The target is a MaoC-like domain-containing protein from Bacteroidota.

Target sequence: MNTIQRPKIDDVFTFDFTFTEEEIQLYAKISGDCNPIHVSESYSKDTIFGRCIVHGYYSISIFSKVYGTLLYPEEHILISQNAKYLKPIFTGIEYTSIFTVKEIHPDKNRVLYKNEIFQKETGELKVTGEALLMNRKHYSW

Starting nanobody, numbered sequentially along the chain rather than by an antibody scheme: QVQLVESGGGLVQAGGSLRLSCAASGSYSSTDMMGWYRQAPGKQRELVAAIIGKSYPIYADSVKGRFTLSRDNAKNTVYLQMNSLKPEDTAVYYCNVQNEDSYWGQGTQVTVSS

Modelled complex:
């Protein structure tokens, strides 16, 4: 009855998003990272970025949302994640997160994903990395 | 280092077609984003179309339905088929590859006469 969907090499999943100033203020409070580069526009105007930037760790929280709620979410377990922060992410800007299947390891119920964040209107790559996910339901062949 | 070679630009009448190609060499992965940007005189460079991963295309709204991007992974080449060209498509078209760095071709001129 139930057909279990399984990923294929080079499959792509996308998720569009925007961060709000309210989210960044809340994240600063709960994480304790209240560095003024994230929360003070008056401070940040004098930096190389010219405005507040989203915390690096919070920017990739989008990957957690996707893996936990959208992309094979049942029994989806994060094993490892790396990231390179190539360019700043800002509030109020539309971004696209992109998940590409790089490797499939059915003997261990795991898939390696390439994770990317692009600015939607410009196509500029902001963050790149890889994540290893385990799923006994969907990554079993 | 990635090297990009564009070709296929030229002069064409409105309603016509052109096909651009861009071959990549060097430290390029077939899962790196690869695509086309354009810049008209006095305007900012803008995204036209790109392929993310091996096969996921994105298109600017202004070209959707008229332009088709394809990728030949064996040759590390992307093609932009441009149909129903308009004078507003006149620009220098630049091939782009993005990984940890951003790499640009020298550009190829597309001119659409009315």
């Amino acid at each position: 009855m139930n057909t279990i969907q399984r990923p294929k090499i080079d499959d792509v999943f996308t998720f569009d998003f925007t961060f709000t100033e309210e989210e960044i203020q809340l994240y600063a409070k709960i994480s304790g990272d209240c560095n003024p580069i994230h929360v003070s526009e008056s401070y940040s105007k004098d930096t190389i970025f010219g405005r507040c930037i989203v915390h690096g760790y919070y920017s990739i929280s989008i990957f957690s949302k996707v893996y936990g709620t959208l992309l094979y979410p049942e029994e989806h377990i994060l094993i490892s994640q790396n990231a390179k922060y190539l360019k700043p992410i800002f509030t109020g800007i539309e971004y696209t997160s992109i998940f590409t299947v790089k490797e499939i390891h059915p003997d261990k119920n795991r898939v390696l994903y390439k994770n990317e964040i692009f600015q939607k209107e410009t196509g500029e790559l902001k963050v790149t990395g890889e994540a290893l996910l385990m799923n006994r339901k969907h990554y079993s062949w | 280092q990635v090297q990009l070679v564009e070709s296929g630009g030229g002069l064409v009448q409105a309603g016509g077609s052109l096909r651009l190609s861009c071959a990549a060499s060097g430290s390029y992965s077939s899962t790196d984003m690869m695509g086309w940007y354009r810049q008209a005189p006095g305007k900012q460079r803008e995204l036209v179309a790109a392929i993310i991963g091996k096969s996921y295309p994105i298109y600017a709204d202004s070209v959707k339905g008229r332009f088709t991007l394809s990728r030949d992974n064996a040759k590390n080449t992307v093609y932009l088929q441009m149909n129903s060209l308009k004078p507003e498509d006149t620009a220098v078209y630049y091939c782009n590859v993005q990984n940890e760095d951003s790499y640009w071709g020298q550009g190829t001129q597309v001119t659409v006469s009315s």

All structures and binding effects described here are computed, and none has been measured.

## Candidate 1: Ser55Thr

The first swap, Ser55Thr, adds a methyl group to a residue in the binder's CDR2 loop that has no lasting contact with the target.

Predicted affinity is essentially unchanged, and the starting design remains the current lead. Thr55 makes no lasting contact either, so this conservative swap probably has little to gain or disturb.

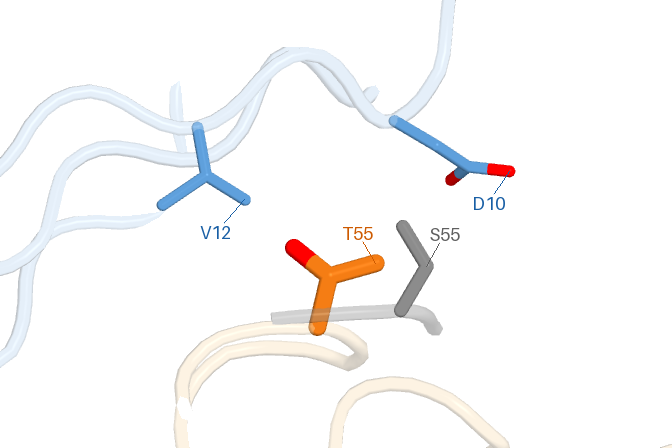
Ser55Thr is shown with target Asp10 and Val12, with the old side chain in gray, the new one in orange and target residues in blue. Only one of the repeated predictions is pictured each time, with dashes for its possible hydrogen bonds; only those that persist from model to model count as bonds in the text.

## Candidate 2: Glu100Ile

Glu100, in the binder's CDR3, lies against target Lys84 and forms a salt bridge with it. Glu100Ile replaces the acid with a branched hydrocarbon.

Predicted affinity falls sharply, and the swap is discarded. The candidate cannot be placed reliably on the target, so its contacts are unknown. Isoleucine offers nothing to the lysine's positive charge, and the loss of that pairing is a likely contributor.

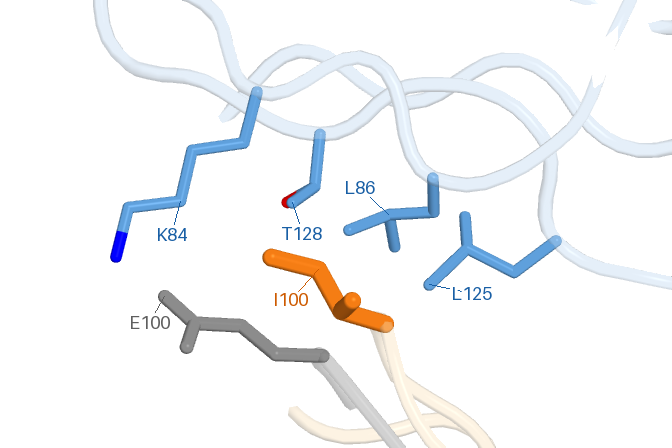
Glu100Ile is laid onto the earlier design's pose, with target Lys84, Leu86, Leu125 and Thr128.

## Candidate 3: Lys54Glu

Lys54Glu reverses a charge in CDR2. In the current lead, Lys54 rests against target Asp10 and makes a salt bridge to it.

This candidate is predicted to bind far more weakly, and Lys54 stays. No dependable binding arrangement emerges. The swap would put one carboxylate near another, so repulsion from Asp10 is a plausible cause. A charge reversal cannot show how much the original bridge is worth, because it removes an attraction and adds a repulsion at once.

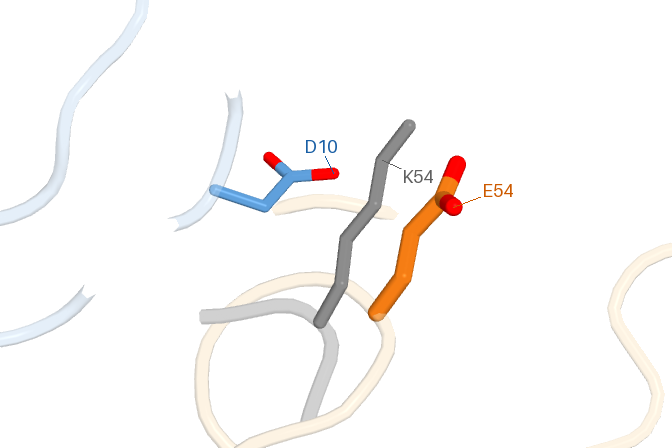
Lys54Glu is shown with target Asp10.

## Candidate 4: Tyr56Lys

The binder's Tyr56, also in CDR2, lies across Val12 and Thr14 on a target strand. Tyr56Lys exchanges its aromatic ring for a flexible, positively charged chain.

The swap is predicted to weaken binding greatly and is not kept. The modelled complex is too uncertain to assign new contacts. A flat ring can cover the short, branched side chains of valine and threonine, whereas lysine probably covers them poorly and brings a charge that neither can balance.

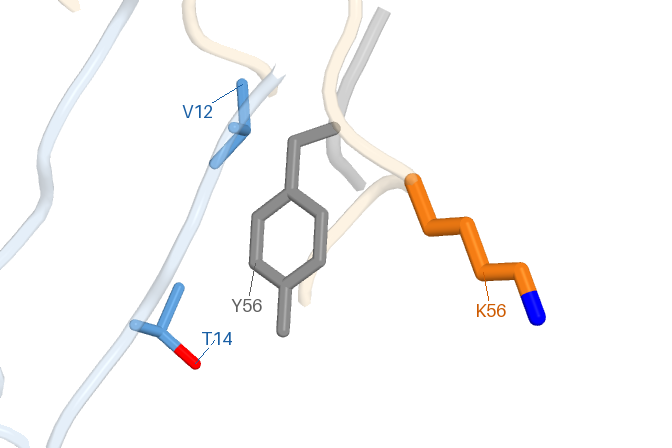
Tyr56Lys is laid onto the earlier design's pose, with target Val12 and Thr14.

## Candidate 5: Lys54Pro

Lys54Pro returns to the CDR2 lysine that pairs with target Asp10, this time substituting a compact, uncharged ring.

Predicted affinity rises, and this candidate becomes the current lead. Pro54 still touches Asp10, without a salt bridge, and also meets target Val12 and Thr100. Nearby, the binder's Tyr56 gains a contact with target Ile98.

The salt bridge is therefore dispensable in the model. Exposed ion pairs often contribute little because water competes for both charges, and the broader nonpolar contact may more than repay the loss. Proline also restricts the backbone, which may help hold CDR2 in a suitable shape.

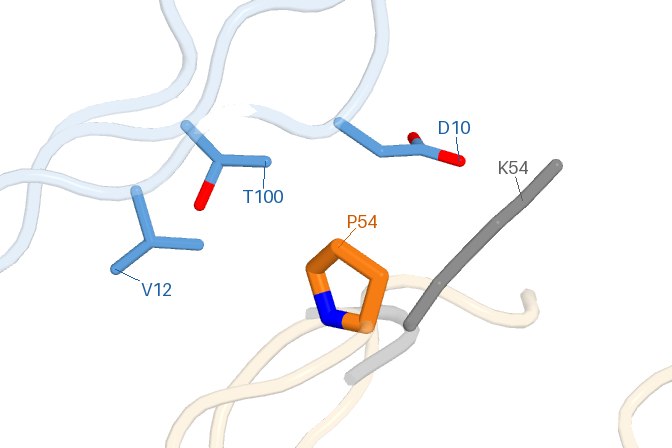
Lys54Pro is shown with target Asp10, Val12 and Thr100.

## Candidate 6: Met33Trp

In the binder's CDR1, Met33 sits against the ring of target Phe118. Met33Trp installs a much larger aromatic side chain there.

The result is a steep fall in predicted affinity, and the current lead keeps Met33. The candidate has no well-defined placement on the target. Although two aromatic rings can pair favorably, they need room to do so, and the rigid indole may not fit where a flexible methionine does.

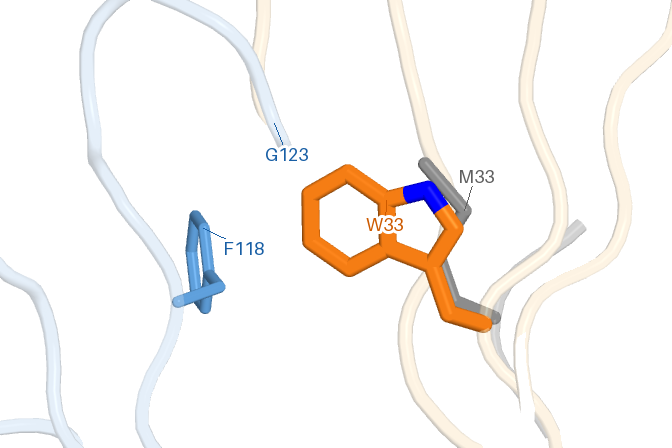
Met33Trp is shown with target Phe118 and Gly123.

## Candidate 7: Tyr28Val and Met33Ser

This candidate makes two CDR1 residues smaller. Tyr28Val alters a position with no persistent target contact, while Met33Ser shortens the side chain that touches target Phe118.

The pair is predicted to strengthen binding, and both swaps enter the current lead. Val28 remains out of steady contact, and Ser33 still touches Phe118, so the contacts do not explain the gain. Less crowding beside Phe118 would fit the tryptophan result, but Val28 could instead be influencing the loop's shape. Neither swap is tested alone, so neither can take the credit.

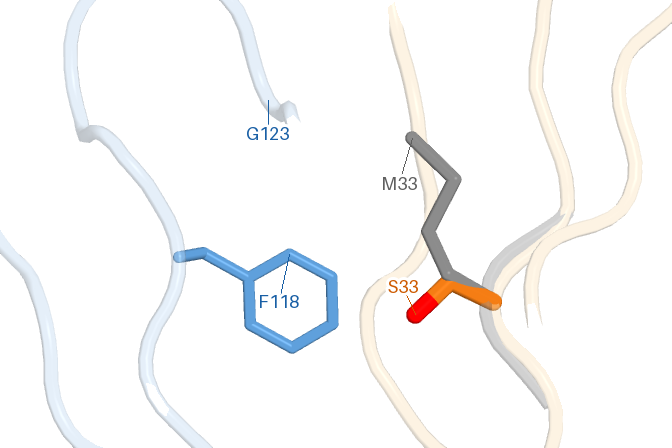
Met33Ser is shown with target Phe118 and Gly123.

## Candidate 8: Tyr56Ser

In the current lead, the binder's Tyr56 contacts target Thr14 and Ile98. Tyr56Ser retains a hydroxyl group but removes the ring.

Predicted affinity falls a long way, so the tyrosine stays. Ser56 has no stable contact with the target, apparently being too short to reach the surface that the ring covers. Together with the lysine result, this suggests that the broad ring supplies much of the position's value.

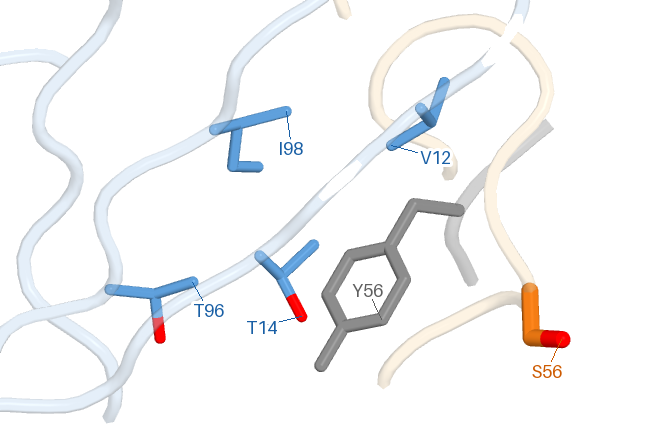
Tyr56Ser is shown with target Val12, Thr14, Thr96 and Ile98.

## Candidate 9: Thr31Tyr and Gln98Tyr

Thr31Tyr changes a CDR1 residue that lies against target Lys114 and hydrogen-bonds to it through both backbone and side chain. Gln98Tyr changes a CDR3 residue that hydrogen-bonds to the backbone of target Gly123 and Leu125 and also rests against Leu125.

The candidate is predicted to bind much more weakly, and both swaps are dropped. Its position on the target is unresolved. Hydrogen bonds depend on distance and direction, and a bulky tyrosine is unlikely to reproduce the geometry of either threonine or glutamine. Either swap, or both, could account for the loss.

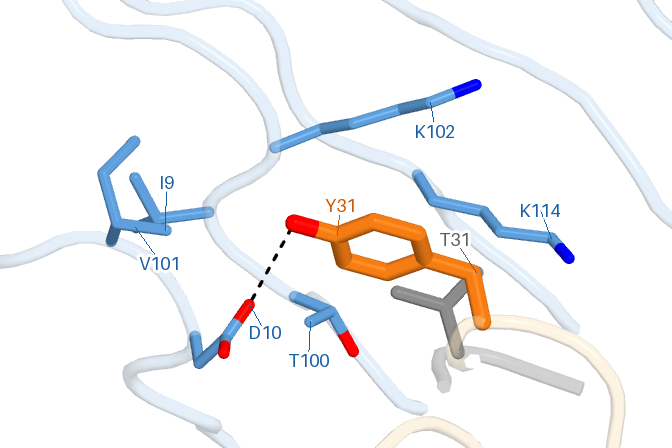
Thr31Tyr is shown with target Ile9, Asp10, Thr100, Val101, Lys102 and Lys114.

## Candidate 10: Ile52Leu

The binder's Ile52, in CDR2, contacts a hydrophobic patch formed by target Ile98 and Phe118. Ile52Leu preserves size and nonpolar character while moving the branch one carbon farther from the backbone.

The candidate is predicted to bind more tightly and takes over as the current lead. Leu52 touches the same target residues, so no new partner explains the improvement. Its shape may simply fit the patch more closely.

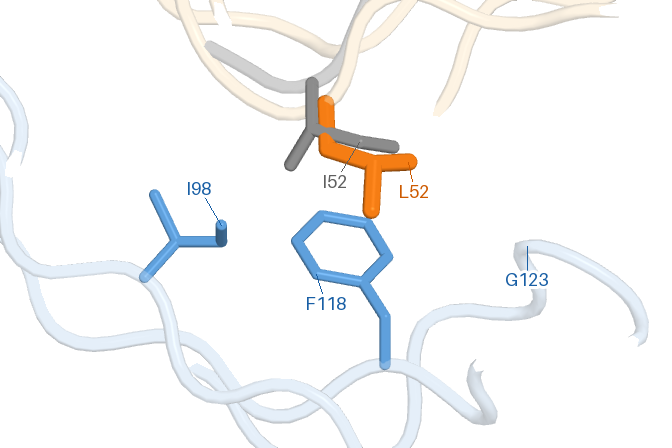
Ile52Leu is shown with target Ile98, Phe118 and Gly123.

## Candidate 11: Leu52Arg and Tyr56Thr

Both swaps lie in CDR2. Leu52Arg puts a charged residue in place of the leucine touching target Ile98 and Phe118. Tyr56Thr shortens the side chain that now spans target Thr14, Thr96 and Ile98.

Together they are predicted to weaken binding severely, and neither is retained. Arg52 still reaches Ile98 and Phe118, while Thr56 keeps only Ile98. Placing a charge against a hydrophobic patch is probably costly, and the reduced coverage at position 56 echoes the serine result. The share due to each swap is unknown.

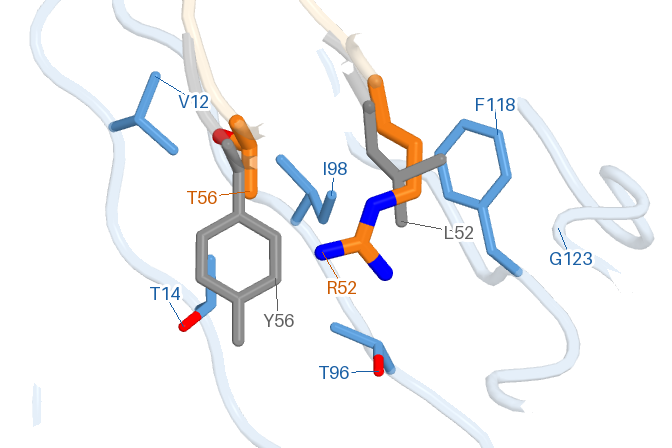
Leu52Arg and Tyr56Thr are shown with target Val12, Thr14, Thr96, Ile98, Phe118 and Gly123.

## Candidate 12: Ser33Trp and Asn99Val

Ser33Trp enlarges the CDR1 residue beside target Phe118. It is paired with Asn99Val in CDR3, where the asparagine only grazes target Leu86 and Leu125.

Predicted affinity falls markedly, leaving the current lead in place. The model gives no trustworthy arrangement from which to read contacts. Tryptophan at position 33 has already caused a large predicted loss alone, so crowding there is a reasonable suspect. The effect of Val99 cannot be separated out.

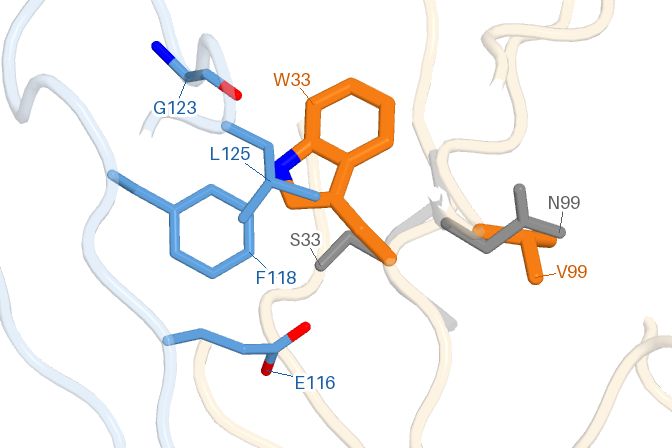
Ser33Trp and Asn99Val are shown with target Glu116, Phe118, Gly123 and Leu125.

## Candidate 13: Tyr56Arg

Tyr56Arg replaces the binder ring covering target Thr14, Thr96 and Ile98 with a long side chain ending in a flat, charged group.

This swap is predicted to weaken binding and is set aside. Arg56 maintains contact with Thr14 and Ile98 but loses Thr96. The penalty is smaller than those for lysine and serine, though those were tried in earlier leads. Arginine's planar guanidinium group may partly imitate a ring, while still suiting this uncharged patch less well than tyrosine.

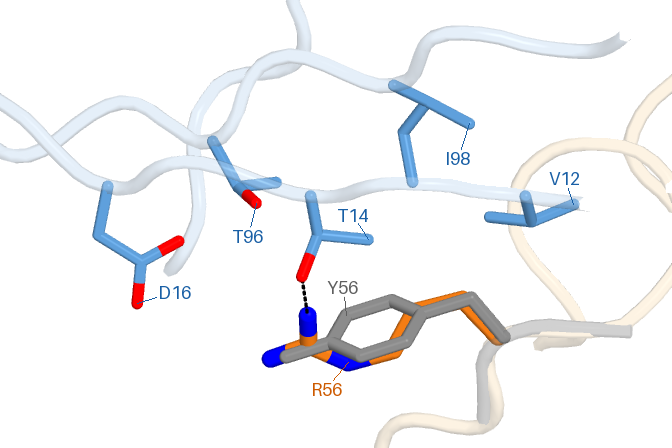
Tyr56Arg is shown with target Val12, Thr14, Asp16, Thr96 and Ile98.

## Candidate 14: Glu100Trp

Glu100Trp puts a large aromatic residue in place of the CDR3 glutamate that touches target Lys84 and pairs with its charge.

Predicted affinity falls, and Glu100 is retained. Trp100 lies against Lys84 and also reaches target Thr128, but the salt bridge is gone. The added surface may offset part of that loss, which would fit the milder penalty than isoleucine incurred in the starting design. Both results suggest that this ion pair, unlike the one at position 54, is hard to replace with nonpolar contact.

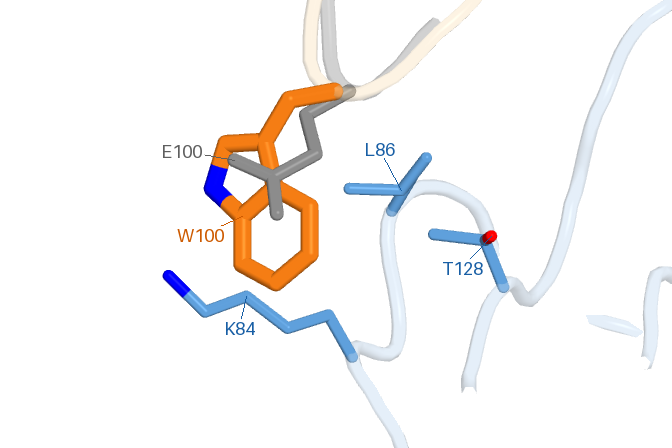
Glu100Trp is shown with target Lys84, Leu86 and Thr128.

## Candidate 15: Leu52Phe and Pro54Ala

In CDR2, Leu52Phe enlarges the residue against target Ile98 and Phe118. Pro54Ala removes the ring that currently touches target Val12 and Thr100.

The combination is predicted to bind more weakly and is not adopted. Phe52 keeps the leucine's partners and adds target Gly123, whereas Ala54 loses Val12 and Thr100 and touches only Asp10. Losing proline's contacts and rigidity could explain the decline, but phenylalanine may also be too bulky. The paired swaps leave this open.

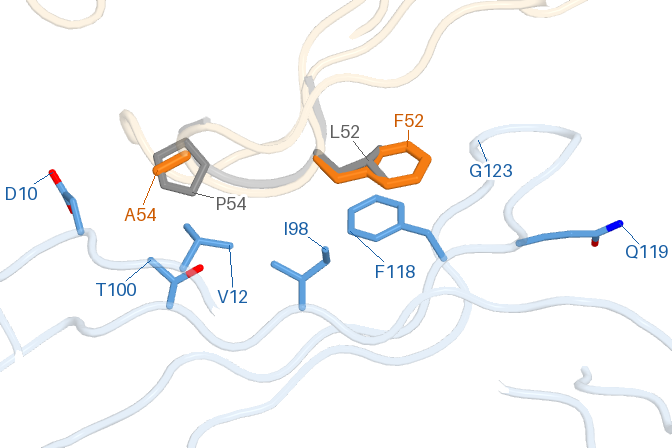
Leu52Phe and Pro54Ala are shown with target Asp10, Val12, Ile98, Thr100, Phe118, Gln119 and Gly123.

## What the predictions favor

The best design overall is candidate 10, which carries Tyr28Val, Met33Ser, Ile52Leu and Lys54Pro. It is predicted to bind far more tightly than the starting nanobody, and its interface is modelled with confidence.

Final sequence: QVQLVESGGGLVQAGGSLRLSCAASGSVSSTDSMGWYRQAPGKQRELVAAILGPSYPIYADSVKGRFTLSRDNAKNTVYLQMNSLKPEDTAVYYCNVQNEDSYWGQGTQVTVSS

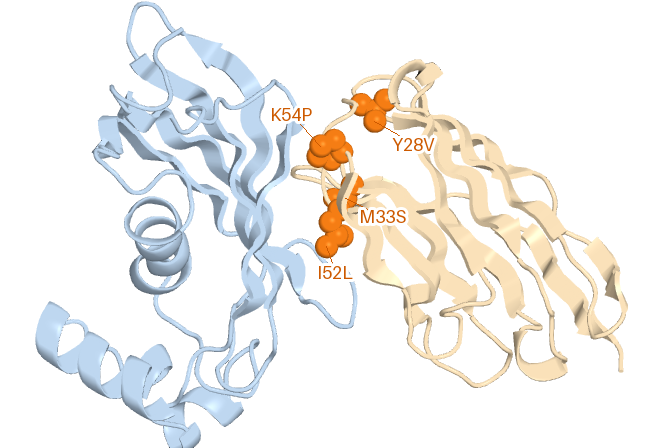
The whole final complex is shown with the target in pale blue, the binder in pale orange and the side chains that differ from the start as orange spheres.

Against the target's strands, the predictions favor closely fitted, uncharged side chains. The binder's Leu52 suits target Ile98 and Phe118, and Pro54 suits target Val12 and Thr100. Position 56 favors a broad ring over target Thr14, Thr96 and Ile98, with tyrosine outperforming every replacement tried. Position 33 accommodates a small serine beside target Phe118, although its benefit is not separated from that of Val28.

Polar contacts complete the modelled interface. The binder's Glu100 supplies the favored negative charge for target Lys84, while Thr31 hydrogen-bonds to target Lys114 and Asp32 forms a salt bridge with it. Along the target's loop, the binder's Gln98 bonds to the backbone of Gly123 and Leu125 and touches Glu124 and Leu125. Framework residues Tyr37 and Leu47 meet target Thr122, through a hydrogen bond to its backbone and side-chain contact respectively. Asp32, Tyr37 and Leu47 are never varied, so their importance is inferred from structure alone.

The predictions argue against tryptophan at binder position 33, an acid at 54 beside target Asp10, short or positively charged side chains at 56, and nonpolar replacements for Glu100. Arginine or phenylalanine at 52, alanine at 54 and tyrosine at 31 or 98 also warrant caution, though each appears only alongside another swap.